# A minibinder on the surface of NIS_1507

The surface that the binder covered on its target, the UPF0235 protein NIS_1507 from Campylobacterota, was a stretch of loop and the strands beside it. It offered nonpolar side chains to pack against, backbone groups for hydrogen bonding and some acidic residues. The binder was a helical miniprotein of 64 residues. All structures and binding effects described here were predicted by computation, not measured.

Target sequence: MWYKIEDDQVHMFIKAQPNASKNKIAGILGDSLKIAIKAPAVEGAANKELVKFLSKTFKVAKSDIVFASGETSKRKHIVMPYNKKIDDFIKELTQ

Starting binder sequence: SSERLARLAALYAKRGYYRRGRRVLRRLARRLTKEEFMAVVERVEDPRVRYVFLQVYNKHYLMQ

Modelled complex:
């Protein structure tokens, strides 16, 4: 499952695809959410841009978006506060 | 000691003193490697406290 909700937090499992022309959510791939990231595939740059994109998309402060694991792996484990915008997104994507 | 700092930070976070807890954790991060700090994070049982530790871990080791 590409997400789970626990203790008022959402856990998302994300495959970030760097070197994209724009930031966008590209859909579900297996157990992960694919996200295209407008950043080079360089240490830290893609992760920084991903956090910025998630912050803007879901209206969550950047300091509240954390990697729980996988910051160097293909499948990243992100934790952030659960909110209405995230709830609406999950419902639209999974229906 | 690093163990004492981790216990102090956990106590602050449990009591809701998040700013002070994070300040102690930033001092801990300066003493530990990324791997050592994550080992400390993994031993925190309370998910809400662990999230506070992860905020510092991310800021110090992953983000600039």
């Amino acid at each position: 499952m590409w997400y789970k909700i626990e203790d008022d937090q959402v856990h998302m499992f994300i495959k970030a695809q760097p070197n994209a022309s724009k930031n966008k959510i590209a859909g579900i791939l297996g157990d992960s959410l694919k996200i295209a990231i407008k950043a080079p595939a360089v240490e830290g740059a893609a992760n920084k841009e991903l956090v910025k994109f998630l912050s803007k998309t879901f209206k969550v402060a950047k300091s509240d978006i954390v990697f729980a694991s996988g910051e160097t792996s293909k499948r990243k484990h992100i934790v952030m506060p659960y909110n209405k915008k995230i709830d609406d997104f999950i419902k639209e994507l999974t229906q | 000691s690093s163990e004492r700092l981790a216990r102090l930070a956990a106590l602050y976070a449990k009591r809701g003193y998040y700013r002070r807890g994070r300040r102690v954790l930033r001092r801990l991060a300066r003493r530990l490697t990324k791997e050592e700090f994550m080992a400390v994070v993994e031993r925190v049982e309370d998910p809400r406290v662990r999230y506070v530790f992860l905020q510092v871990y991310n800021k110090h080791y992953l983000m600039q």

In the starting model, the binder's fourth helix lay along the target loop. Binder Y51 sat at one end, by target D64 and V79. Binder L54, Q55 and N58 gathered around target V66, while binder L62 and M63 met target F67. From the third helix, binder K34 formed a salt bridge with target E71.

Each mutant was made from the best design so far, called the reference, and compared with it. The starting design was the first reference.

## The fourth helix and the tail

Once N58→L was introduced, binding was expected to fall far below that of the reference. Binder N58, on the fourth helix, had rested against target V66 and F67 and made a hydrogen bond to the F67 backbone. With leucine, no reliable bound arrangement emerged. Leucine is close to asparagine in size but has no side-chain amide, so the likely cost was that hydrogen bond. A site surrounded by nonpolar side chains can still need a polar group to satisfy the backbone.

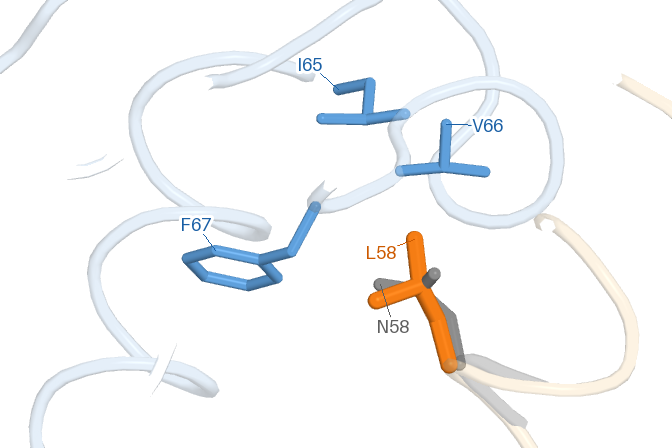
N58→L laid onto the reference pose, with the old side chain in gray, the new one in orange and target I65, V66 and F67 in blue. Only one of the repeated predictions is pictured each time, with dashes for its possible hydrogen bonds; some don't hold up in repeat predictions, and the text doesn't count them.

Here Y51→R lowered predicted binding, and tyrosine stayed. The binder's ring had lain against target Q9, D64, V66 and V79, with a hydrogen bond to the D64 backbone. The mutant could not be placed with confidence. Arginine might look attractive beside an aspartate, but its flexible, charged side chain was probably a poor cover for the two valines.

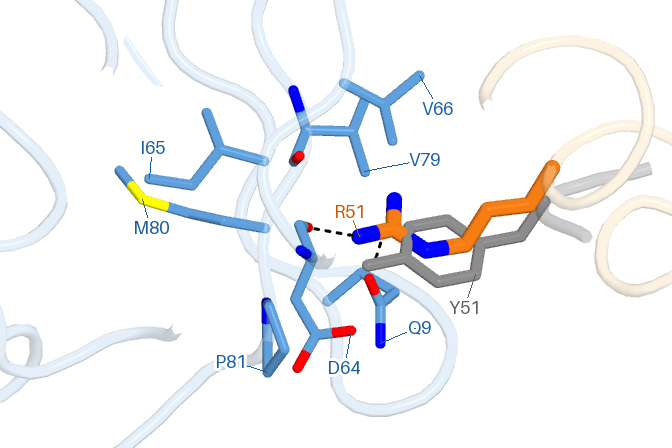
Y51→R among target Q9, D64, V66, V79 and their neighbours.

The prediction for Q64→E placed it about level with the reference, which was retained. Binder Q64, the last residue of the tail, had only grazed target K48, and glutamate made no lasting contact. An opposite charge nearby does not guarantee a salt bridge, perhaps least of all at a chain end that can move freely in water.

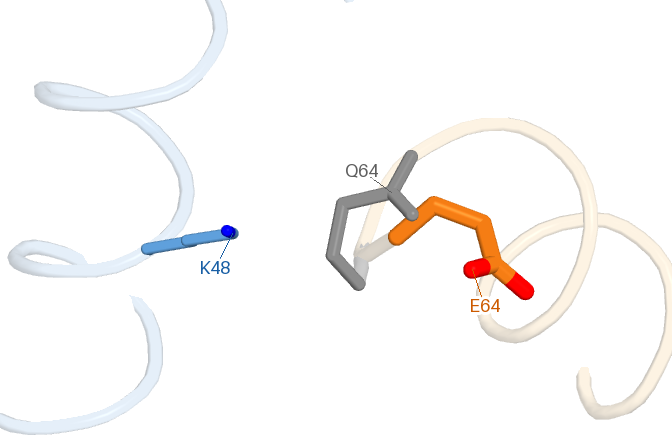
Q64→E shown with target K48.

The thing to know about N58→V was that it greatly weakened the modelled interaction. Where binder N58 had contacted target V66 and F67, the valine mutant gave no trustworthy pose. Valine is shorter than leucine and equally unable to bond to the F67 backbone through its side chain, which again suggested that the amide mattered.

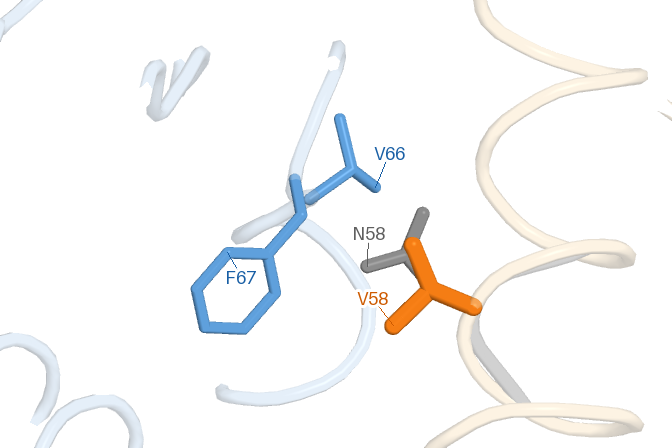
N58→V laid onto the reference pose, beside target V66 and F67.

## Packing along the target loop

Basically, M38→F pushed predicted binding upward, and this mutant became the reference. On the binder's third helix, methionine had only brushed target A68, whereas phenylalanine settled against both A68 and S69. Elsewhere, binder P47 gained contact with target E6. Small target residues leave an open patch of surface, and a broad, rigid ring plausibly covered it better than a flexible chain did.

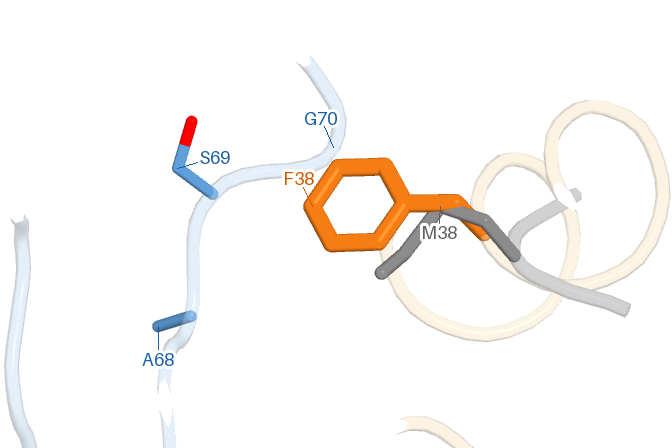
M38→F beside target A68, S69 and G70.

Swapped into the new reference, L62→P impaired computed binding and was dropped. Binder L62, at the end of the fourth helix, had leaned on target F67, while proline held no steady contact. Binder K34 and M63 picked up a salt bridge and packing, respectively, with target E71, but these did not make up the difference. Proline lacks a backbone NH, so it may also have disturbed the last helical turn.

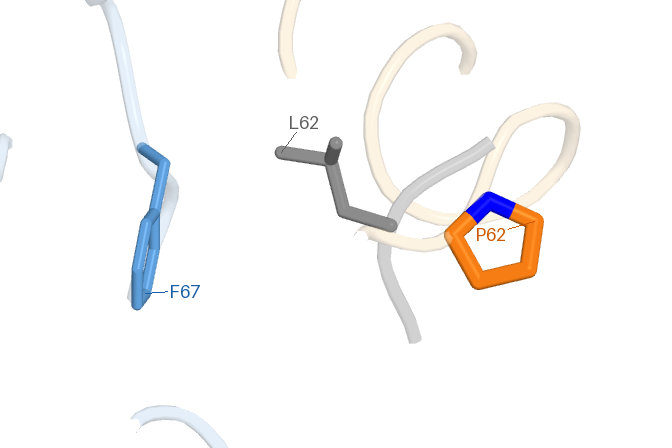
L62→P shown with target F67.

With L54→V in place, binding was expected to decrease sharply relative to the reference. Binder L54 had reached from the middle of the fourth helix to target V66 and A68, and the mutant had no dependable bound pose. Valine is also nonpolar, but it is shorter and branches at the beta carbon, next to the backbone. That shape probably could not span the two target residues, and it is also less comfortable in a helix.

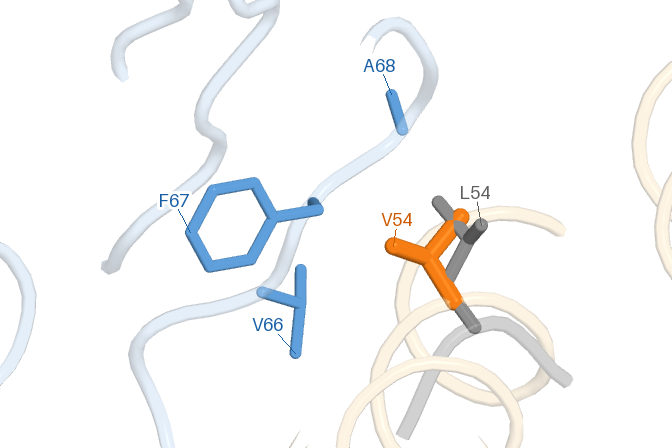
L54→V beside target V66, F67 and A68.

Here Y51→F raised predicted binding by a wide margin, giving a reference that carried M38→F/Y51→F. Removing the hydroxyl cost the hydrogen bond to the target D64 backbone, and contact with target Q9 also went, but the ring remained against D64, V66 and V79. Binder Q55 gained a hydrogen bond to the target S63 backbone, binder M63 reached target N47, and binder P47 left target E6.

These contacts did not fully explain so large a gain. One reading is that the ring supplied the useful packing, while the hydroxyl constrained its position or cost more to remove from water than its bond repaid.

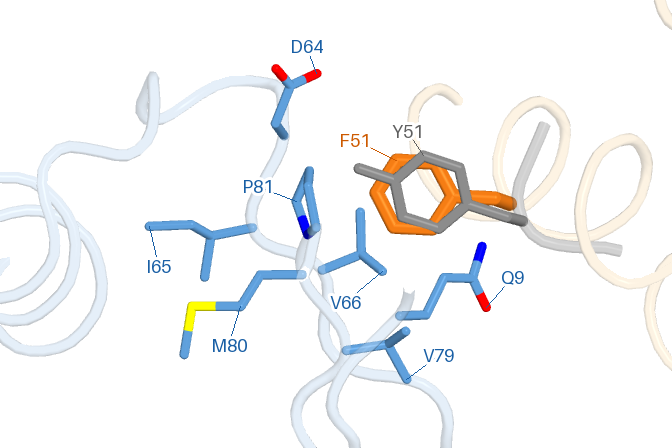
Y51→F among target Q9, D64, V66, V79 and their neighbours.

## Around the middle of the fourth helix

The computed comparison put V52→I roughly level with the reference, so valine was kept. Neither side chain made a persistent contact with the target. Consecutive residues in a helix point about a hundred degrees apart, so even the immediate neighbour of binder F51 could lie outside the interface.

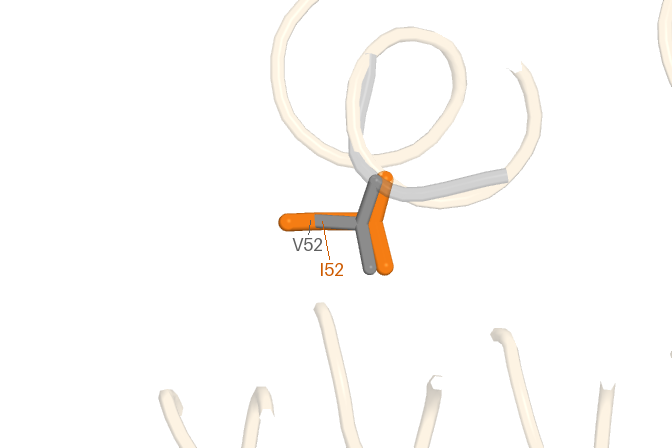
V52→I on the binder, with no target residue close enough to be drawn.

The thing to know about Y57→N was that it weakened the predicted interaction. In the reference, binder Y57 made a hydrogen bond to the backbone of target G70. Asparagine held no regular contact, and a new bond from the binder L62 backbone to target N47 did not compensate. Asparagine can form hydrogen bonds, but it was presumably too short to reach the loop from here.

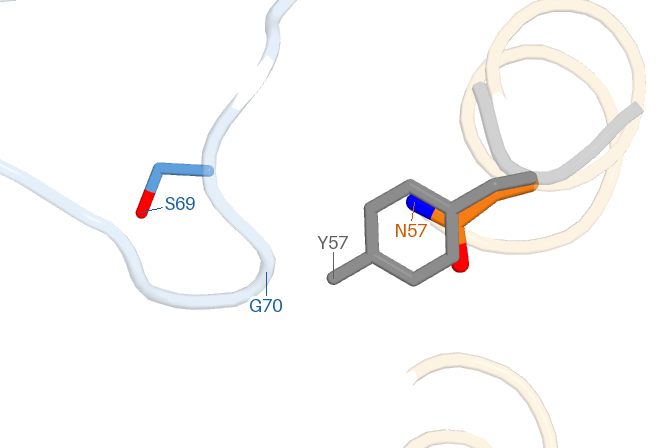
Y57→N shown with target S69 and G70.

Basically, L54→I drove modelled binding steeply downward. Leucine had touched target V66 and A68, and isoleucine kept only V66. The losses spread: binder F38 parted from target A68, binder F51 from target V79, and binder Q55 lost its hydrogen bond to target D64. New contacts from binder Y57, L62 and M63 to target G70, N47 and V51, respectively, did not offset them.

Isoleucine has the same atoms as leucine but shares valine's beta branch. Taken together, the two edits suggested that leucine's shape helped seat the neighbouring side chains as well as its own.

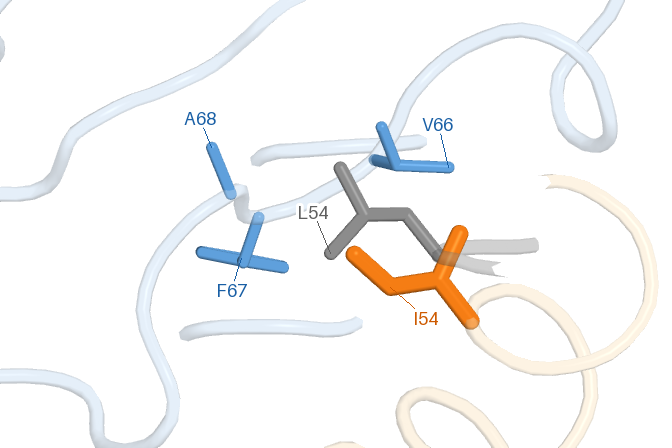
L54→I beside target V66, F67 and A68.

## The third helix, the centre and the tail

Placed in the reference, F38→V severely impaired predicted binding. The binder's ring had by now covered target A68, S69 and G70, whereas valine scarcely reached S69. This agreed with the earlier comparison to methionine: the third helix seemed to need a large, flat side chain to bridge the gap to the loop.

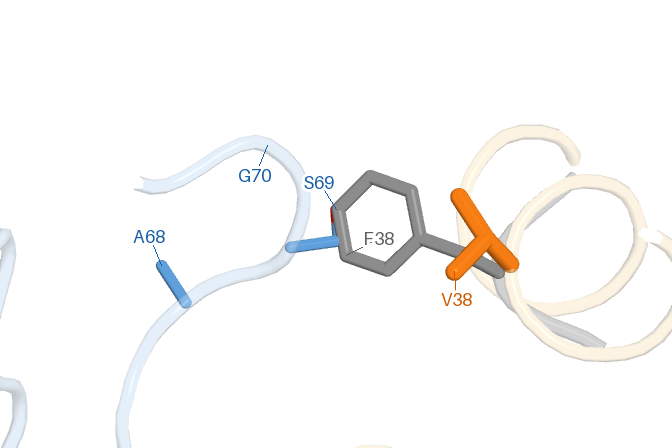
F38→V beside target A68, S69 and G70.

Once N58→E was made, binding was expected to drop far below the reference. No convincing pose replaced the one in which binder N58 met target V66 and F67, so polarity alone appeared insufficient. Glutamate is longer than asparagine and, when charged, cannot donate a hydrogen bond. Burying its charge against the target backbone would probably be costly as well.

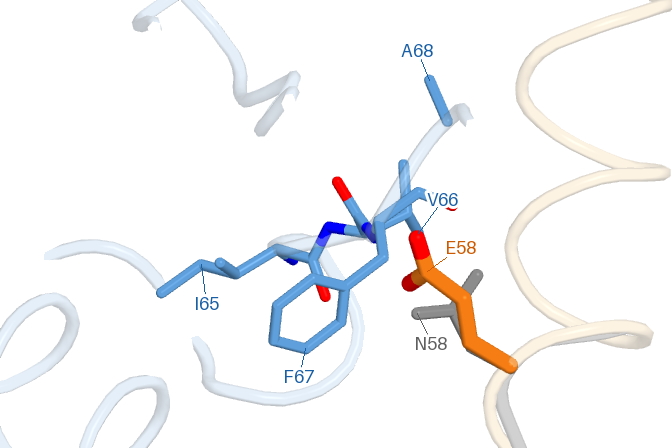
N58→E laid onto the reference pose, beside target I65, V66, F67 and A68.

Here M63→Q raised computed binding, and the edit joined the two phenylalanines in the reference. In the binder's tail, methionine had lain against target N47, K48 and F67, while glutamine only skimmed K48. Binder L62 also lost contact with target F67.

The gains appeared at the opposite end of the fourth helix. Binder P47 packed against target E6 and made a hydrogen bond through its backbone to target Q9, and binder R50 formed a salt bridge with E6. A more water-friendly tail may have let the helix settle toward that target strand, although this link is an inference.

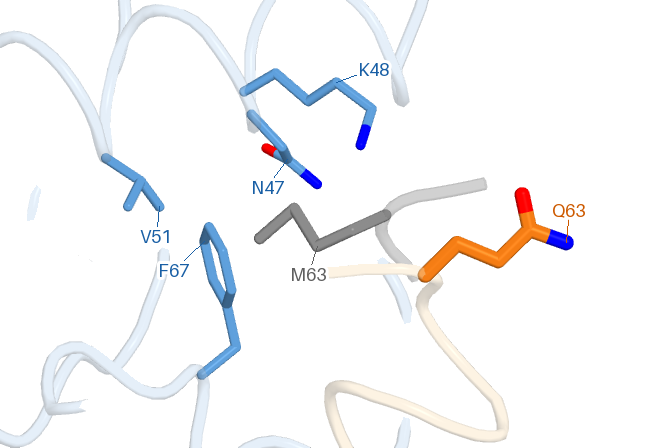
M63→Q shown with target N47, K48, V51 and F67.

## The helix face over target V66

The prediction for N58→R placed it far below the updated reference. Binder N58 had still packed against target V66 and F67 and bonded to the F67 backbone, and the mutant could not be positioned reliably. Arginine can donate hydrogen bonds, but its length and charge probably did not suit a site fitted by a short, neutral amide.

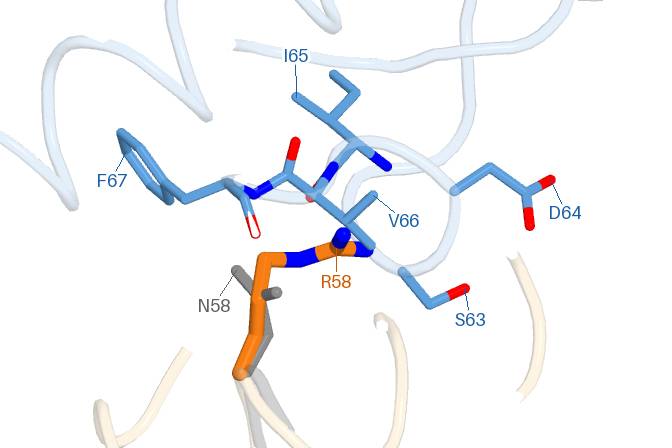
N58→R laid onto the reference pose, beside target S63 through F67.

The thing to know about F51→V was that it weakened the predicted interaction drastically. Binder F51 had nestled among target Q9, D64, V66, V79 and M80, contacting both loop and strands. With valine, the bound arrangement became uncertain. Nonpolar character alone seemed inadequate without the reach and breadth of a ring.

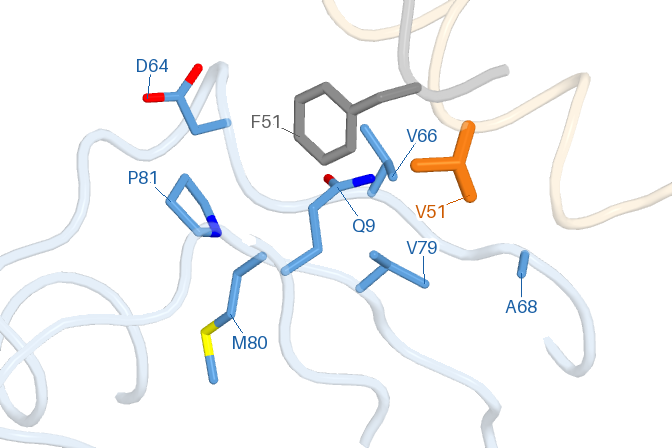
F51→V among target Q9, D64, V66, V79, M80 and their neighbours.

Basically, N58→Y sent expected binding far downward, leaving the reference unchanged. The mutant yielded no credible pose to compare with the contacts of binder N58 on target V66 and F67. Tyrosine carries its hydrogen-bonding group at the far end of a bulky ring, so it probably crowded the loop and could not reproduce the backbone bond.

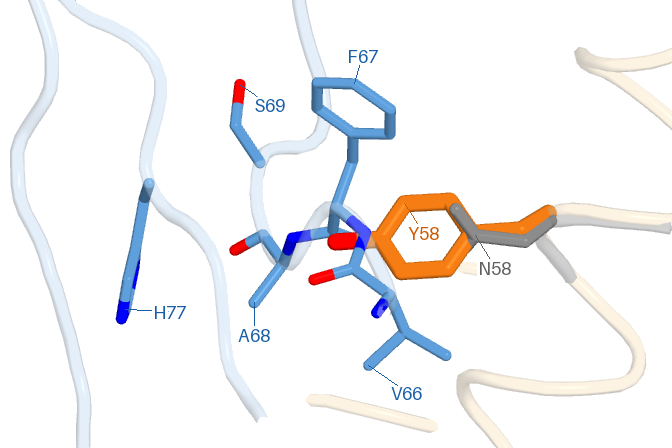
N58→Y laid onto the reference pose, beside target V66, F67, A68, S69 and H77.

## The interface as a whole

The best design carried M38→F/Y51→F/M63→Q and was predicted, with a confidently modelled interface, to bind far better than the starting design.

Final binder sequence: SSERLARLAALYAKRGYYRRGRRVLRRLARRLTKEEFFAVVERVEDPRVRFVFLQVYNKHYLQQ

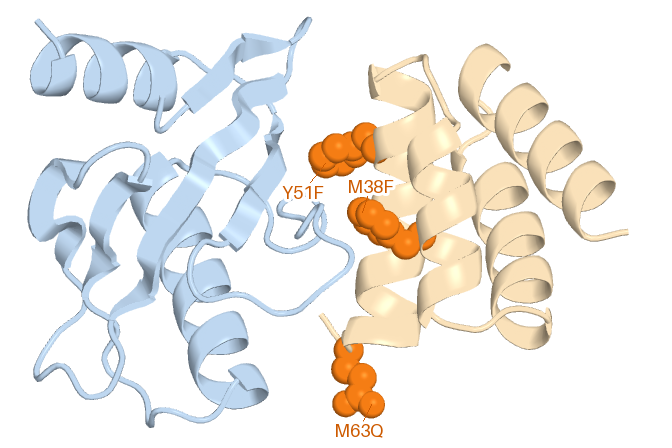
The whole final complex, with the target in pale blue, the binder in pale orange and the side chains that differ from the start as orange spheres.

The predictions favored a binder that covered the target loop with closely fitted nonpolar side chains and made hydrogen bonds to its backbone. Binder positions 38, 51, 54 and 58 carried the interface. Phenylalanine was preferred at 38, over target A68 to G70, and at 51, against target V66 and V79. Leucine at 54 spanned target V66 and A68. Asparagine at 58 bonded to the target F67 backbone, and every replacement tried was predicted to be far worse.

Around that centre, the models favored a long-reaching tyrosine at binder position 57, finally bonded to the target S69 backbone, and glutamine over methionine at 63. Binder Q55 bonded to target S63 and D64, and binder R48 and R50 paired with target D8 and E6, though no edit tested these three binder residues. Conservative edits at binder positions 52 and 64 made little predicted difference.

The predictions argued against valine in place of either phenylalanine, arginine or tyrosine's extra hydroxyl at 51, beta-branched residues at 54, a short side chain such as asparagine at 57, and proline at 62. Most consistently, they argued against giving up the small, neutral amide at 58.